# Mutations at the interface of a nanobody with a Synechococcus alpha/beta hydrolase

Target sequence: MTPAFGGTVERLQLDLAGHRLGIMLERSGPRTAPLWLLLPALSTVSSRSEWKPLAEAVGDQRQLASLDWPGFGDSDRPAIGYDASLLRSALRAVLSYLHTIHPGRHNGSAGCGSWSPHR

Starting nanobody sequence: QVQLQESGGGLVQAGGSLRLSCAASGRPSSLTATGWFRQAPGKEREFVAAIDSFDGSTKYVDSVKGRFTISRDNSKNTVYLEMNSLKPEDTAVYYCGAMPYIVENDPFSGRAAYWGQGTQVTVSS

Predicted complex (target, then binder):
């Protein structure tokens, strides 16, 4: 898959609503920079590519991550119901992945609970 | 949310066998993969084996292939590690780890989102 905003593309396989779904994730910028998770608008043509102008504007000042929602963009689109619960589950999995590869002390996850491993 | 509880560790002579269990609770249906990791004293935690919750495919580190078998019982939300032909170098604390995703190009990178507390396996020579 070609990157939408010049990053590295990864595909996460999730189990959602009884289906195995591939979710496209793209990350750009230095791995040591603060991470911004960019969520595409939910429209009939939703795609992570809407963030390309922002990625160009911030350059190397931020690490960026964005997904294509299940049913949109480069993510899998089986014939199932796409509701808020399914989208929230996909987001939770992406957040879990991002925290696993970039464990941090910032409050970016405060509203979603603790993501740092317990000691 | 997800809780993992290991059991089945113990002391065994070289050449012996043990079966570890990892019971998942909380939101176990959200888990895409579950695996076993181990940490010997003074060493970093290393990947041992993992199983995909959807299609049952497995992965093993080379040093345990042919000796260890990972399996799952979905009705009990439990993953097992059957360890045969144990060697003293298998001595470690064994941890169950689980993930709500699999990375397609790196299906089990030695990372997990949820961890159990560990069970000691000691293999005497």
């Amino acid at each position: 898959m070609t990157p939408a905003f010049g990053g590295t593309v990864e595909r996460l396989q999730l189990d959602l609503a009884g289906h195995r779904l591939g979710i496209m994730l793209e990350r750009s910028g230095p791995r040591t920079a603060p991470l911004w998770l960019l969520l595409p608008a939910l429209s009939t043509v939703s795609s992570r590519s809407e963030w390309k102008p922002l990625a160009e504007a911030v350059g190397d000042q931020r690490q960026l991550a964005s997904l294509d929602w299940p049913g949109f963009g480069d993510s899998d689109r089986p014939a199932i119901g796409y509701d808020a619960s399914l989208l929230r589950s996909a987001l939770r999995a992406v957040l879990s992945y991002l925290h696993t590869i970039h464990p941090g002390r910032h409050n970016g996850s405060a509203g979603c609970g603790s993501w740092s491993p317990h000691r | 949310q997800v809780q993992l509880q290991e059991s089945g560790g113990g002391l065994v002579q070289a050449g012996g066998s043990l079966r570890l269990s990892c019971a998942a609770s909380g939101r176990p249906s959200s888990l895409t993969a579950t695996g076993w990791f181990r940490q010997a004293p003074g060493k970093e935690r290393e990947f041992v084996a993992a199983i995909d919750s959807f299609d049952g495919s497995t992965k093993y580190v080379d040093s345990v292939k042919g000796r260890f078998t990972i399996s799952r019982d979905n009705s009990k939300n439990t993953v097992y590690l059957e360890m045969n032909s144990l060697k003293p170098e298998d001595t470690a604390v064994y941890y169950c780890g689980a993930m709500p995703y699999i990375v397609e190009n790196d299906p089990f990178s030695g990372r997990a989102a949820y961890w159990g507390q560990g069970t000691q396996v000691t293999v005497s020579s």

The target is an alpha/beta hydrolase, or possibly one domain of it, from an unclassified Synechococcus. The binder is a 125-residue nanobody, numbered sequentially rather than by an antibody scheme. All structures and binding changes are computed predictions, not laboratory measurements.

The starting site spans target strands and a helix. In the binder's third binding loop, CDR3, Pro100, Tyr101, Val103 and Arg111 lie against the helix, while Ile102 and Glu104 form backbone hydrogen bonds with target Gln13 and Arg11. Asp52 and Phe54 in CDR2 meet target Arg20, and Arg27 in CDR1 sits beside the like charge of target Arg92. Each mutant is built on and compared with the baseline, the best design so far.

## 1. Tyr101 to Thr

Mutating Tyr101 to Thr sharply lowers predicted binding. The CDR3 tyrosine rests on target Ser96 and Tyr97 and hydrogen-bonds to Thr100, whereas the mutant cannot be placed reliably. Threonine keeps a hydroxyl but probably lacks the reach and surface to engage the helix. Tyr101 stays.

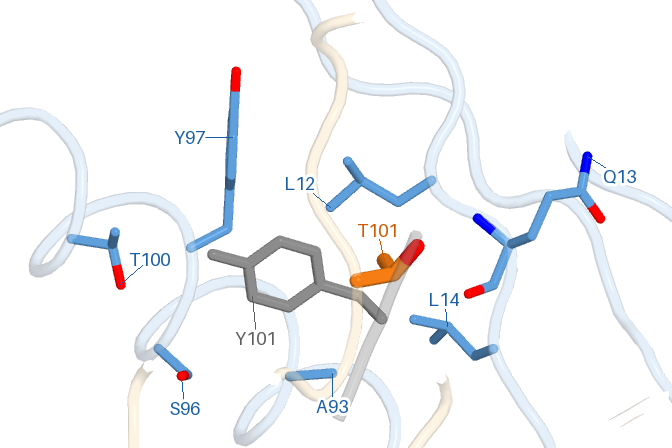
Tyr101 to Thr on the earlier pose, with the old side chain gray, the new one orange, and target residues including Ser96, Tyr97 and Thr100 blue. In every panel, a dashed line is a polar contact in that particular model; only those that persist from model to model count as bonds in the text.

## 2. Ala33 to Leu

After Ala33 to Leu, the binder is predicted to hold the target more tightly than the baseline does. The CDR1 alanine has no consistent partner, and leucine only grazes target Trp115. The binder repositions, however, bringing Thr32 against target Leu14 and Asp15 and giving Glu104 a hydrogen bond to target Gln13. The benefit may therefore be indirect. Leu33 is carried forward.

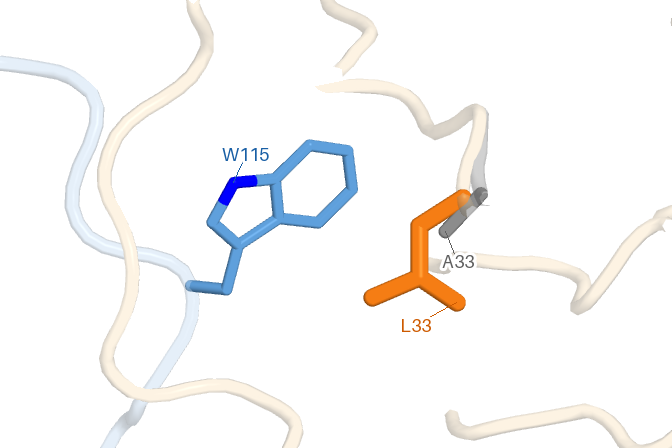
Ala33 to Leu beside target Trp115, with the old binder overlaid on the new pose.

## 3. Phe54 to Arg

Phe54 to Arg is a predicted setback. The phenyl ring lies against target Asp15, His19 and Arg20, while arginine keeps only Arg20, placing two positive charges together. Binder Thr32 and Ser53 also lose their contacts with target Asp15. Repulsion and reduced packing are plausible causes, and Phe54 is retained.

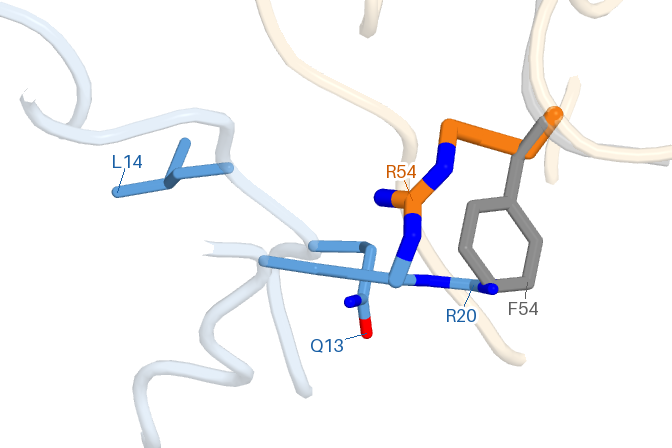
Phe54 to Arg near target Gln13, Leu14 and Arg20, shown in the new pose.

## 4. Phe54 to Glu and Arg111 to Trp

Combining Phe54 to Glu with Arg111 to Trp is modelled as strongly destabilizing for binding. In the baseline, Phe54 covers the patch around target Arg20, and Arg111 contacts target Gly113. No dependable complex emerges for the mutant. Glutamate could in principle complement Arg20, but its effect cannot be separated from the tryptophan's. Neither mutation is kept.

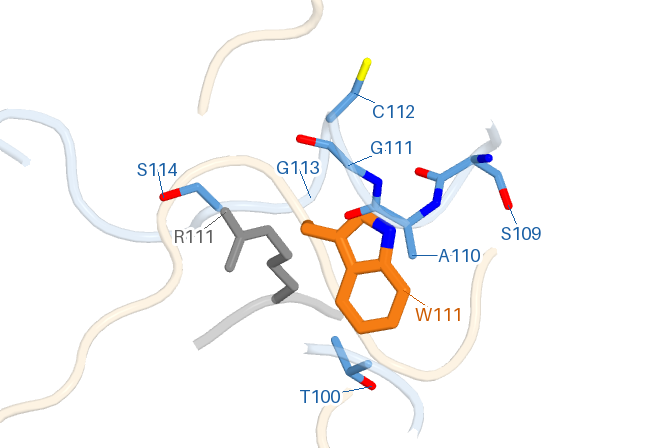
Arg111 to Trp on the earlier pose, near target Thr100, Cys112 and Gly113.

## 5. Leu33 to Arg

With Leu33 mutated to Arg, predicted binding holds steady. The light contact with target Trp115 disappears, arginine finds no regular partner, and the binder shifts. This tolerance suggests that leucine's earlier benefit does not depend on a hydrophobic contact with Trp115. The baseline keeps Leu33.

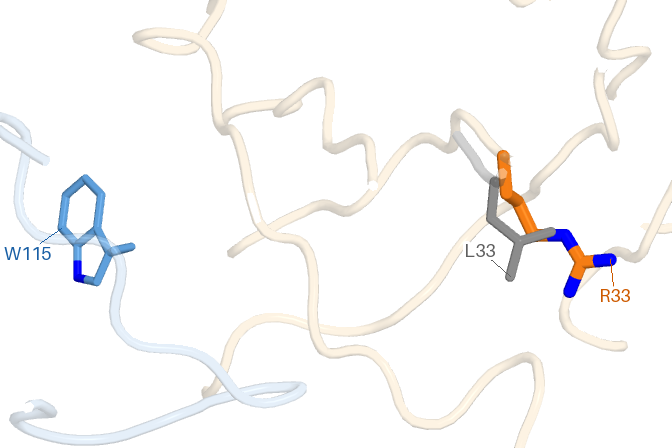
Leu33 to Arg, shown with target Trp115.

## 6. Phe108 to Leu

After Phe108 to Leu, the binder is expected to hold on about as tightly as the baseline. The CDR3 phenylalanine packs against target Trp115 and shares a backbone hydrogen bond with Ser116, while leucine simply rests on Ser116. Neither original interaction appears essential here. Phe108 remains in the baseline.

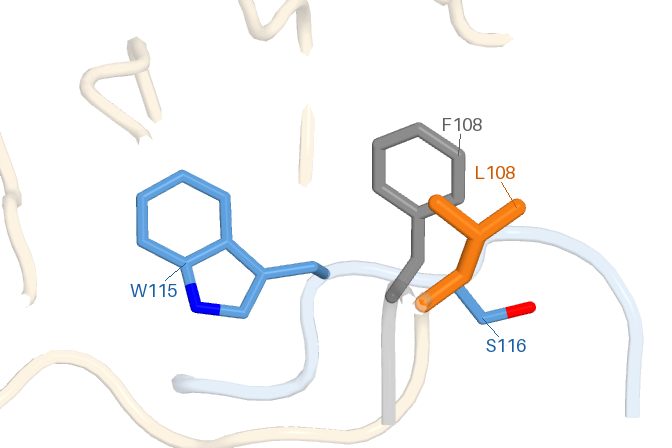
Phe108 to Leu beside target Trp115 and Ser116.

## 7. Arg111 to Val

Arg111 to Val is a major computed setback. Arginine lies against target Gly113, and with valine the binder's placement becomes uncertain. A short, branched side chain may fail to reach the target loop or may disturb CDR3, although the Gly113 contact alone does not explain so large a loss. Arg111 stays.

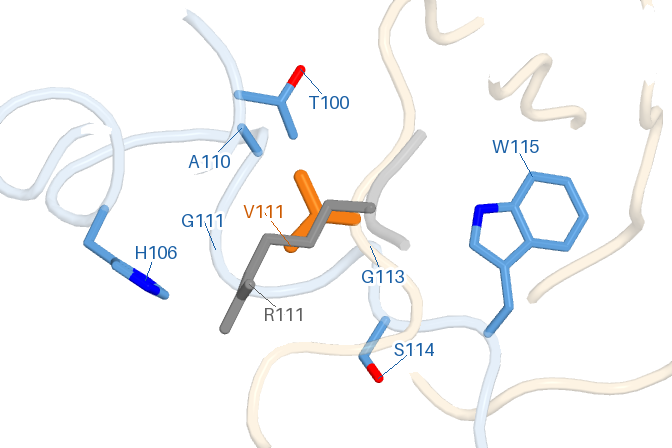
Arg111 to Val on the earlier pose, near target Thr100, Gly113 and Trp115.

## 8. Phe108 to Trp

Phe108 to Trp is predicted to stabilize binding. Where phenylalanine packs against target Trp115 and bonds to the Ser116 backbone, tryptophan only brushes both residues. Elsewhere, binder Arg111 gains contact with target Cys112. The larger ring may alter how CDR3 settles, but its own contacts do not account for the gain. Trp108 joins the baseline.

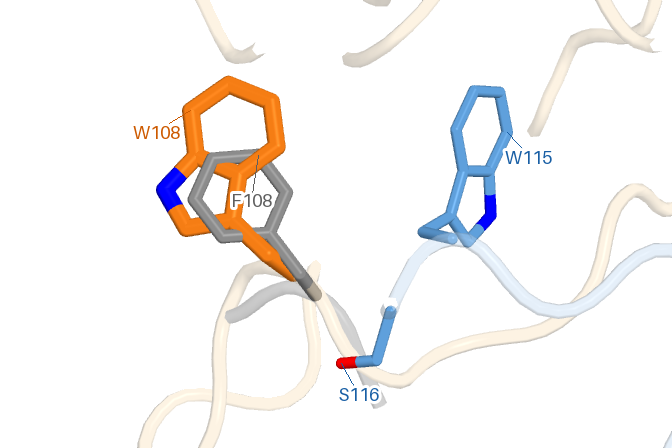
Phe108 to Trp beside target Trp115 and Ser116.

## 9. Leu33 to Ser and Lys59 to Leu

Mutating Leu33 to Ser and Lys59 to Leu makes predicted binding drop steeply. In the current baseline, Leu33 packs against target Trp115 and Lys59, in CDR2, against target Pro117. Neither replacement keeps a stable contact.

The binder moves, and its framework residues Phe37 and Phe47 leave target Trp115, with Phe37 also leaving Gly113. Binder Arg111 gains a hydrogen bond to the target Thr100 backbone. Lost packing around Trp115 probably outweighs that bond, though neither mutation can be singled out. Both are discarded.

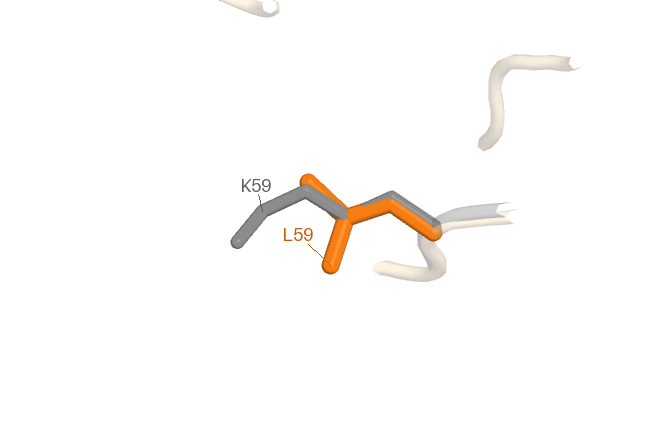
Lys59 to Leu in the new pose, with no target residue close enough to draw.

## 10. Gly35 to Arg and Phe54 to Trp

After Gly35 to Arg and Phe54 to Trp, the modelled hold on the target is far looser than the baseline's. Gly35 in CDR1 lightly touches target Trp115, while arginine has no steady partner. Trp54 keeps the contacts with target His19 and Arg20 and adds Asp15 and Gly18.

In the shifted complex, binder Arg27 leaves target Arg92, and binder Thr32 trades packing on target Leu14 and Asp15 for a hydrogen bond to Asp15. A bulky charge may fit poorly at position 35, but neither mutation is tested alone. The baseline is unchanged.

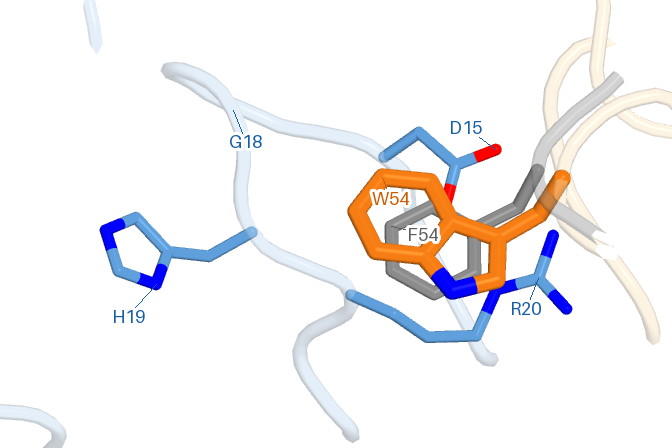
Phe54 to Trp with target Asp15, Gly18, His19 and Arg20.

## 11. Pro100 to Tyr and Ser109 to Gly

Pro100 to Tyr together with Ser109 to Gly is a predicted improvement. Proline packs against target Ala93 and Ser96, whereas tyrosine skims Gln13, Leu14 and Ala93. Position 109 exchanges a faint contact with target Trp115 for one with Arg119. Binder Ser30 gains a hydrogen bond to the target Asp15 backbone, while Thr32 leaves target Leu14, Arg111 leaves target Cys112, and Glu104 loses its hydrogen bond to target Gln13.

These contacts do not clearly explain the gain. Removing a proline and adding a glycine could each let CDR3 adopt a more favorable shape. Both mutations are carried forward.

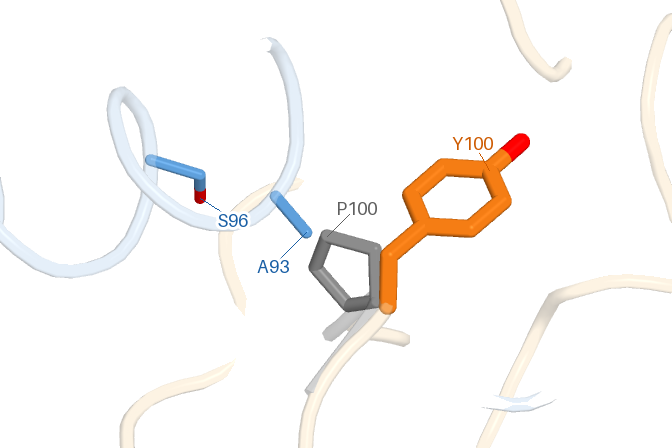
Pro100 to Tyr near target Ala93 and Ser96.

## 12. Tyr101 to Trp

Tyr101 to Trp is computed to destabilize binding. Tryptophan lies against target Ser96, Tyr97 and Thr100 but lacks tyrosine's hydrogen bond to Thr100. Binder Phe54 and Tyr100 gain packing on target His19 and Ala93, respectively, while Trp108 loses target Trp115. Together with the threonine mutant, this suggests that the helix suits a hydroxyl held at the end of a ring. Tyr101 is retained.

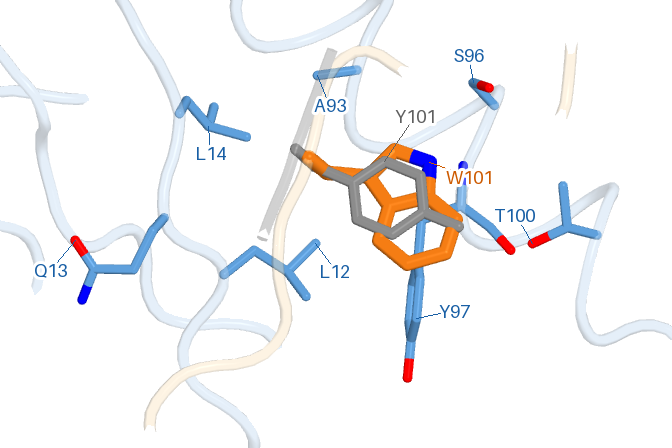
Tyr101 to Trp among target residues including Ser96, Tyr97 and Thr100.

## 13. Arg27 to Phe

Mutating Arg27 to Phe greatly reduces predicted binding. In this baseline, arginine hydrogen-bonds to Ser89 on the target helix, while the mutant yields no trustworthy arrangement. The phenyl side chain cannot donate that bond and may be poorly suited to this polar spot. Arg27 stays.

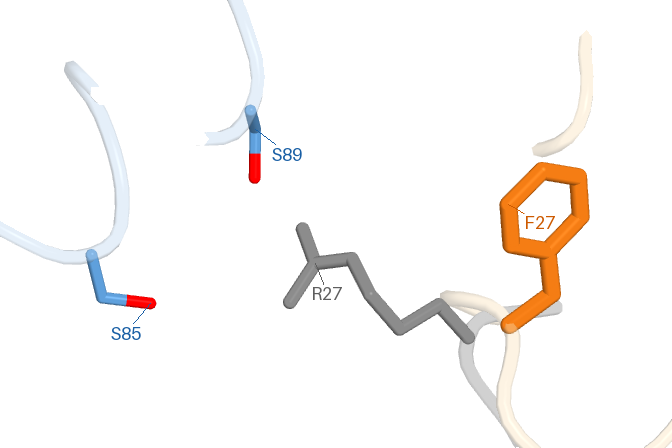
Arg27 to Phe on the earlier pose, near target Ser85 and Ser89.

## 14. Phe54 to Arg

After Phe54 to Arg on the current baseline, the binder is predicted to hold on far more loosely. Phenylalanine rests on target Arg20, and the mutant has no well-defined position on the target. Charge repulsion is again plausible, though the contacts do not show why the penalty exceeds that in mutant 3. Phe54 is kept.

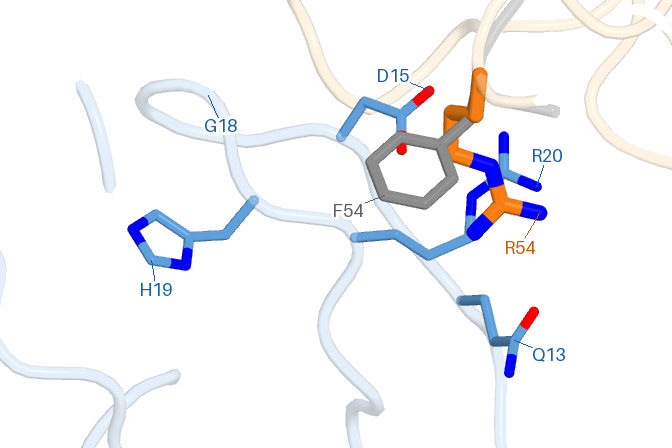
Phe54 to Arg on the earlier pose, near target Asp15, His19 and Arg20.

## 15. Val103 to Gln

Val103 to Gln is a large predicted setback. Valine packs against target Tyr97. Glutamine instead lies along target Arg11 and Gln13, hydrogen-bonding to both, with Arg11 through the backbone. As the binder shifts, Phe54 gains target Asp15 and His19, and Tyr100 gains target Tyr97. However, Ser30 loses its bond to target Asp15, and Phe37 leaves target Gly113 and Ser114.

The added polar contacts apparently do not compensate for removing a compact hydrophobic group from Tyr97 and displacing the binder. Val103 remains.

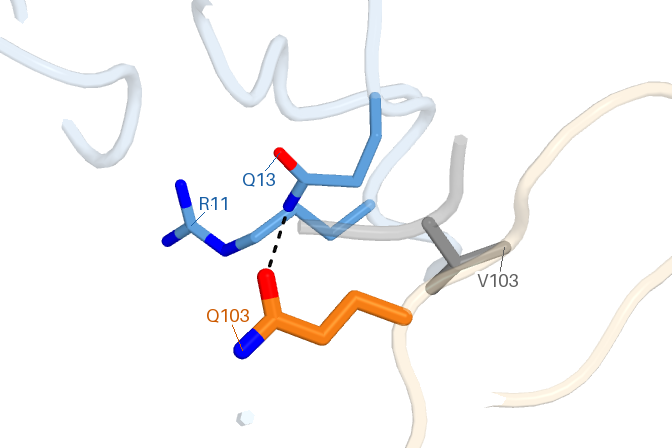
Val103 to Gln beside target Arg11 and Gln13, shown in the new pose.

## 16. Thr32 to Tyr and Tyr101 to Trp

Pairing Thr32 to Tyr with Tyr101 to Trp is modelled as severely destabilizing for binding. Baseline Thr32 contacts target Asp15, and Tyr101 engages target Tyr97 and Thr100. The mutant's structure is too uncertain to assign contacts. Trp101 alone is less damaging, so Tyr32 probably adds to the loss, perhaps by crowding the target strand. Neither is adopted.

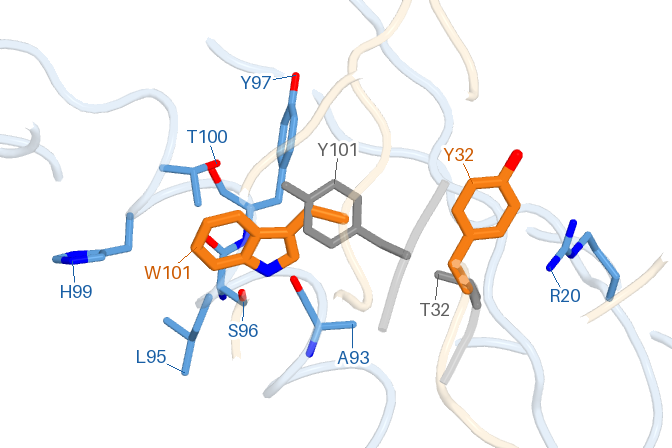
Thr32 to Tyr and Tyr101 to Trp on the earlier pose, near target Arg20, Tyr97 and Thr100.

## The final design and the target's preferences

The best design is mutant 11, which carries Ala33 to Leu, Pro100 to Tyr, Phe108 to Trp and Ser109 to Gly. It is predicted to bind far better than the starting nanobody, with a confidently modelled interface.

Final sequence: QVQLQESGGGLVQAGGSLRLSCAASGRPSSLTLTGWFRQAPGKEREFVAAIDSFDGSTKYVDSVKGRFTISRDNSKNTVYLEMNSLKPEDTAVYYCGAMYYIVENDPWGGRAAYWGQGTQVTVSS

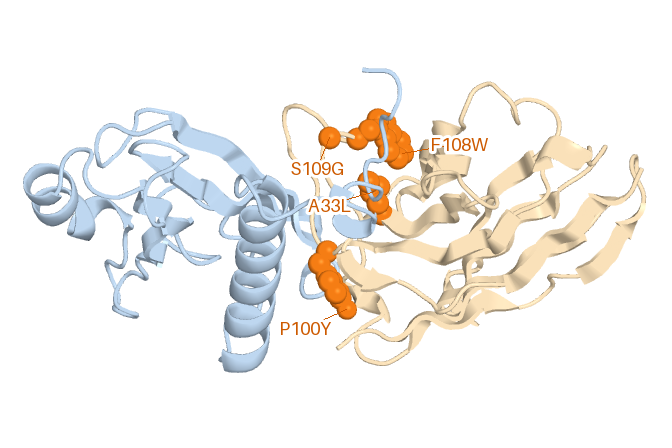
The final complex, with the target pale blue, the binder pale orange and the mutated side chains as orange spheres.

The predictions favor a binder that engages the target's helix, strands and C-terminal loop together. On the helix, they favor the ring and hydroxyl of Tyr101, compact hydrophobic Val103, and long, polar arginines at binder positions 27 and 111. On the strands, binder Ile102 and Glu104 provide backbone pairing, Asp52 and Glu104 form salt bridges with target Arg20 and Arg11, and uncharged, aromatic Phe54 covers Arg20. The binder's small polar Ser30, Thr32 and Ser53 surround target Asp15.

In the loop, target Trp115 sits among binder Leu33, Phe37, Phe47, Ala50, Met99, Trp108 and Ala112, a largely hydrophobic group, while binder Asp106 pairs with target Arg119. Positions 33 and 108 tolerate some variation, with tryptophan preferred at 108, and Tyr100 and Gly109 are favored as a pair.

The predictions disfavor arginine at binder position 54, threonine or tryptophan at 101, glutamine at 103, phenylalanine at 27 and valine at 111. They also weigh against mutations that pull the framework off the target loop, even when new hydrogen bonds form elsewhere.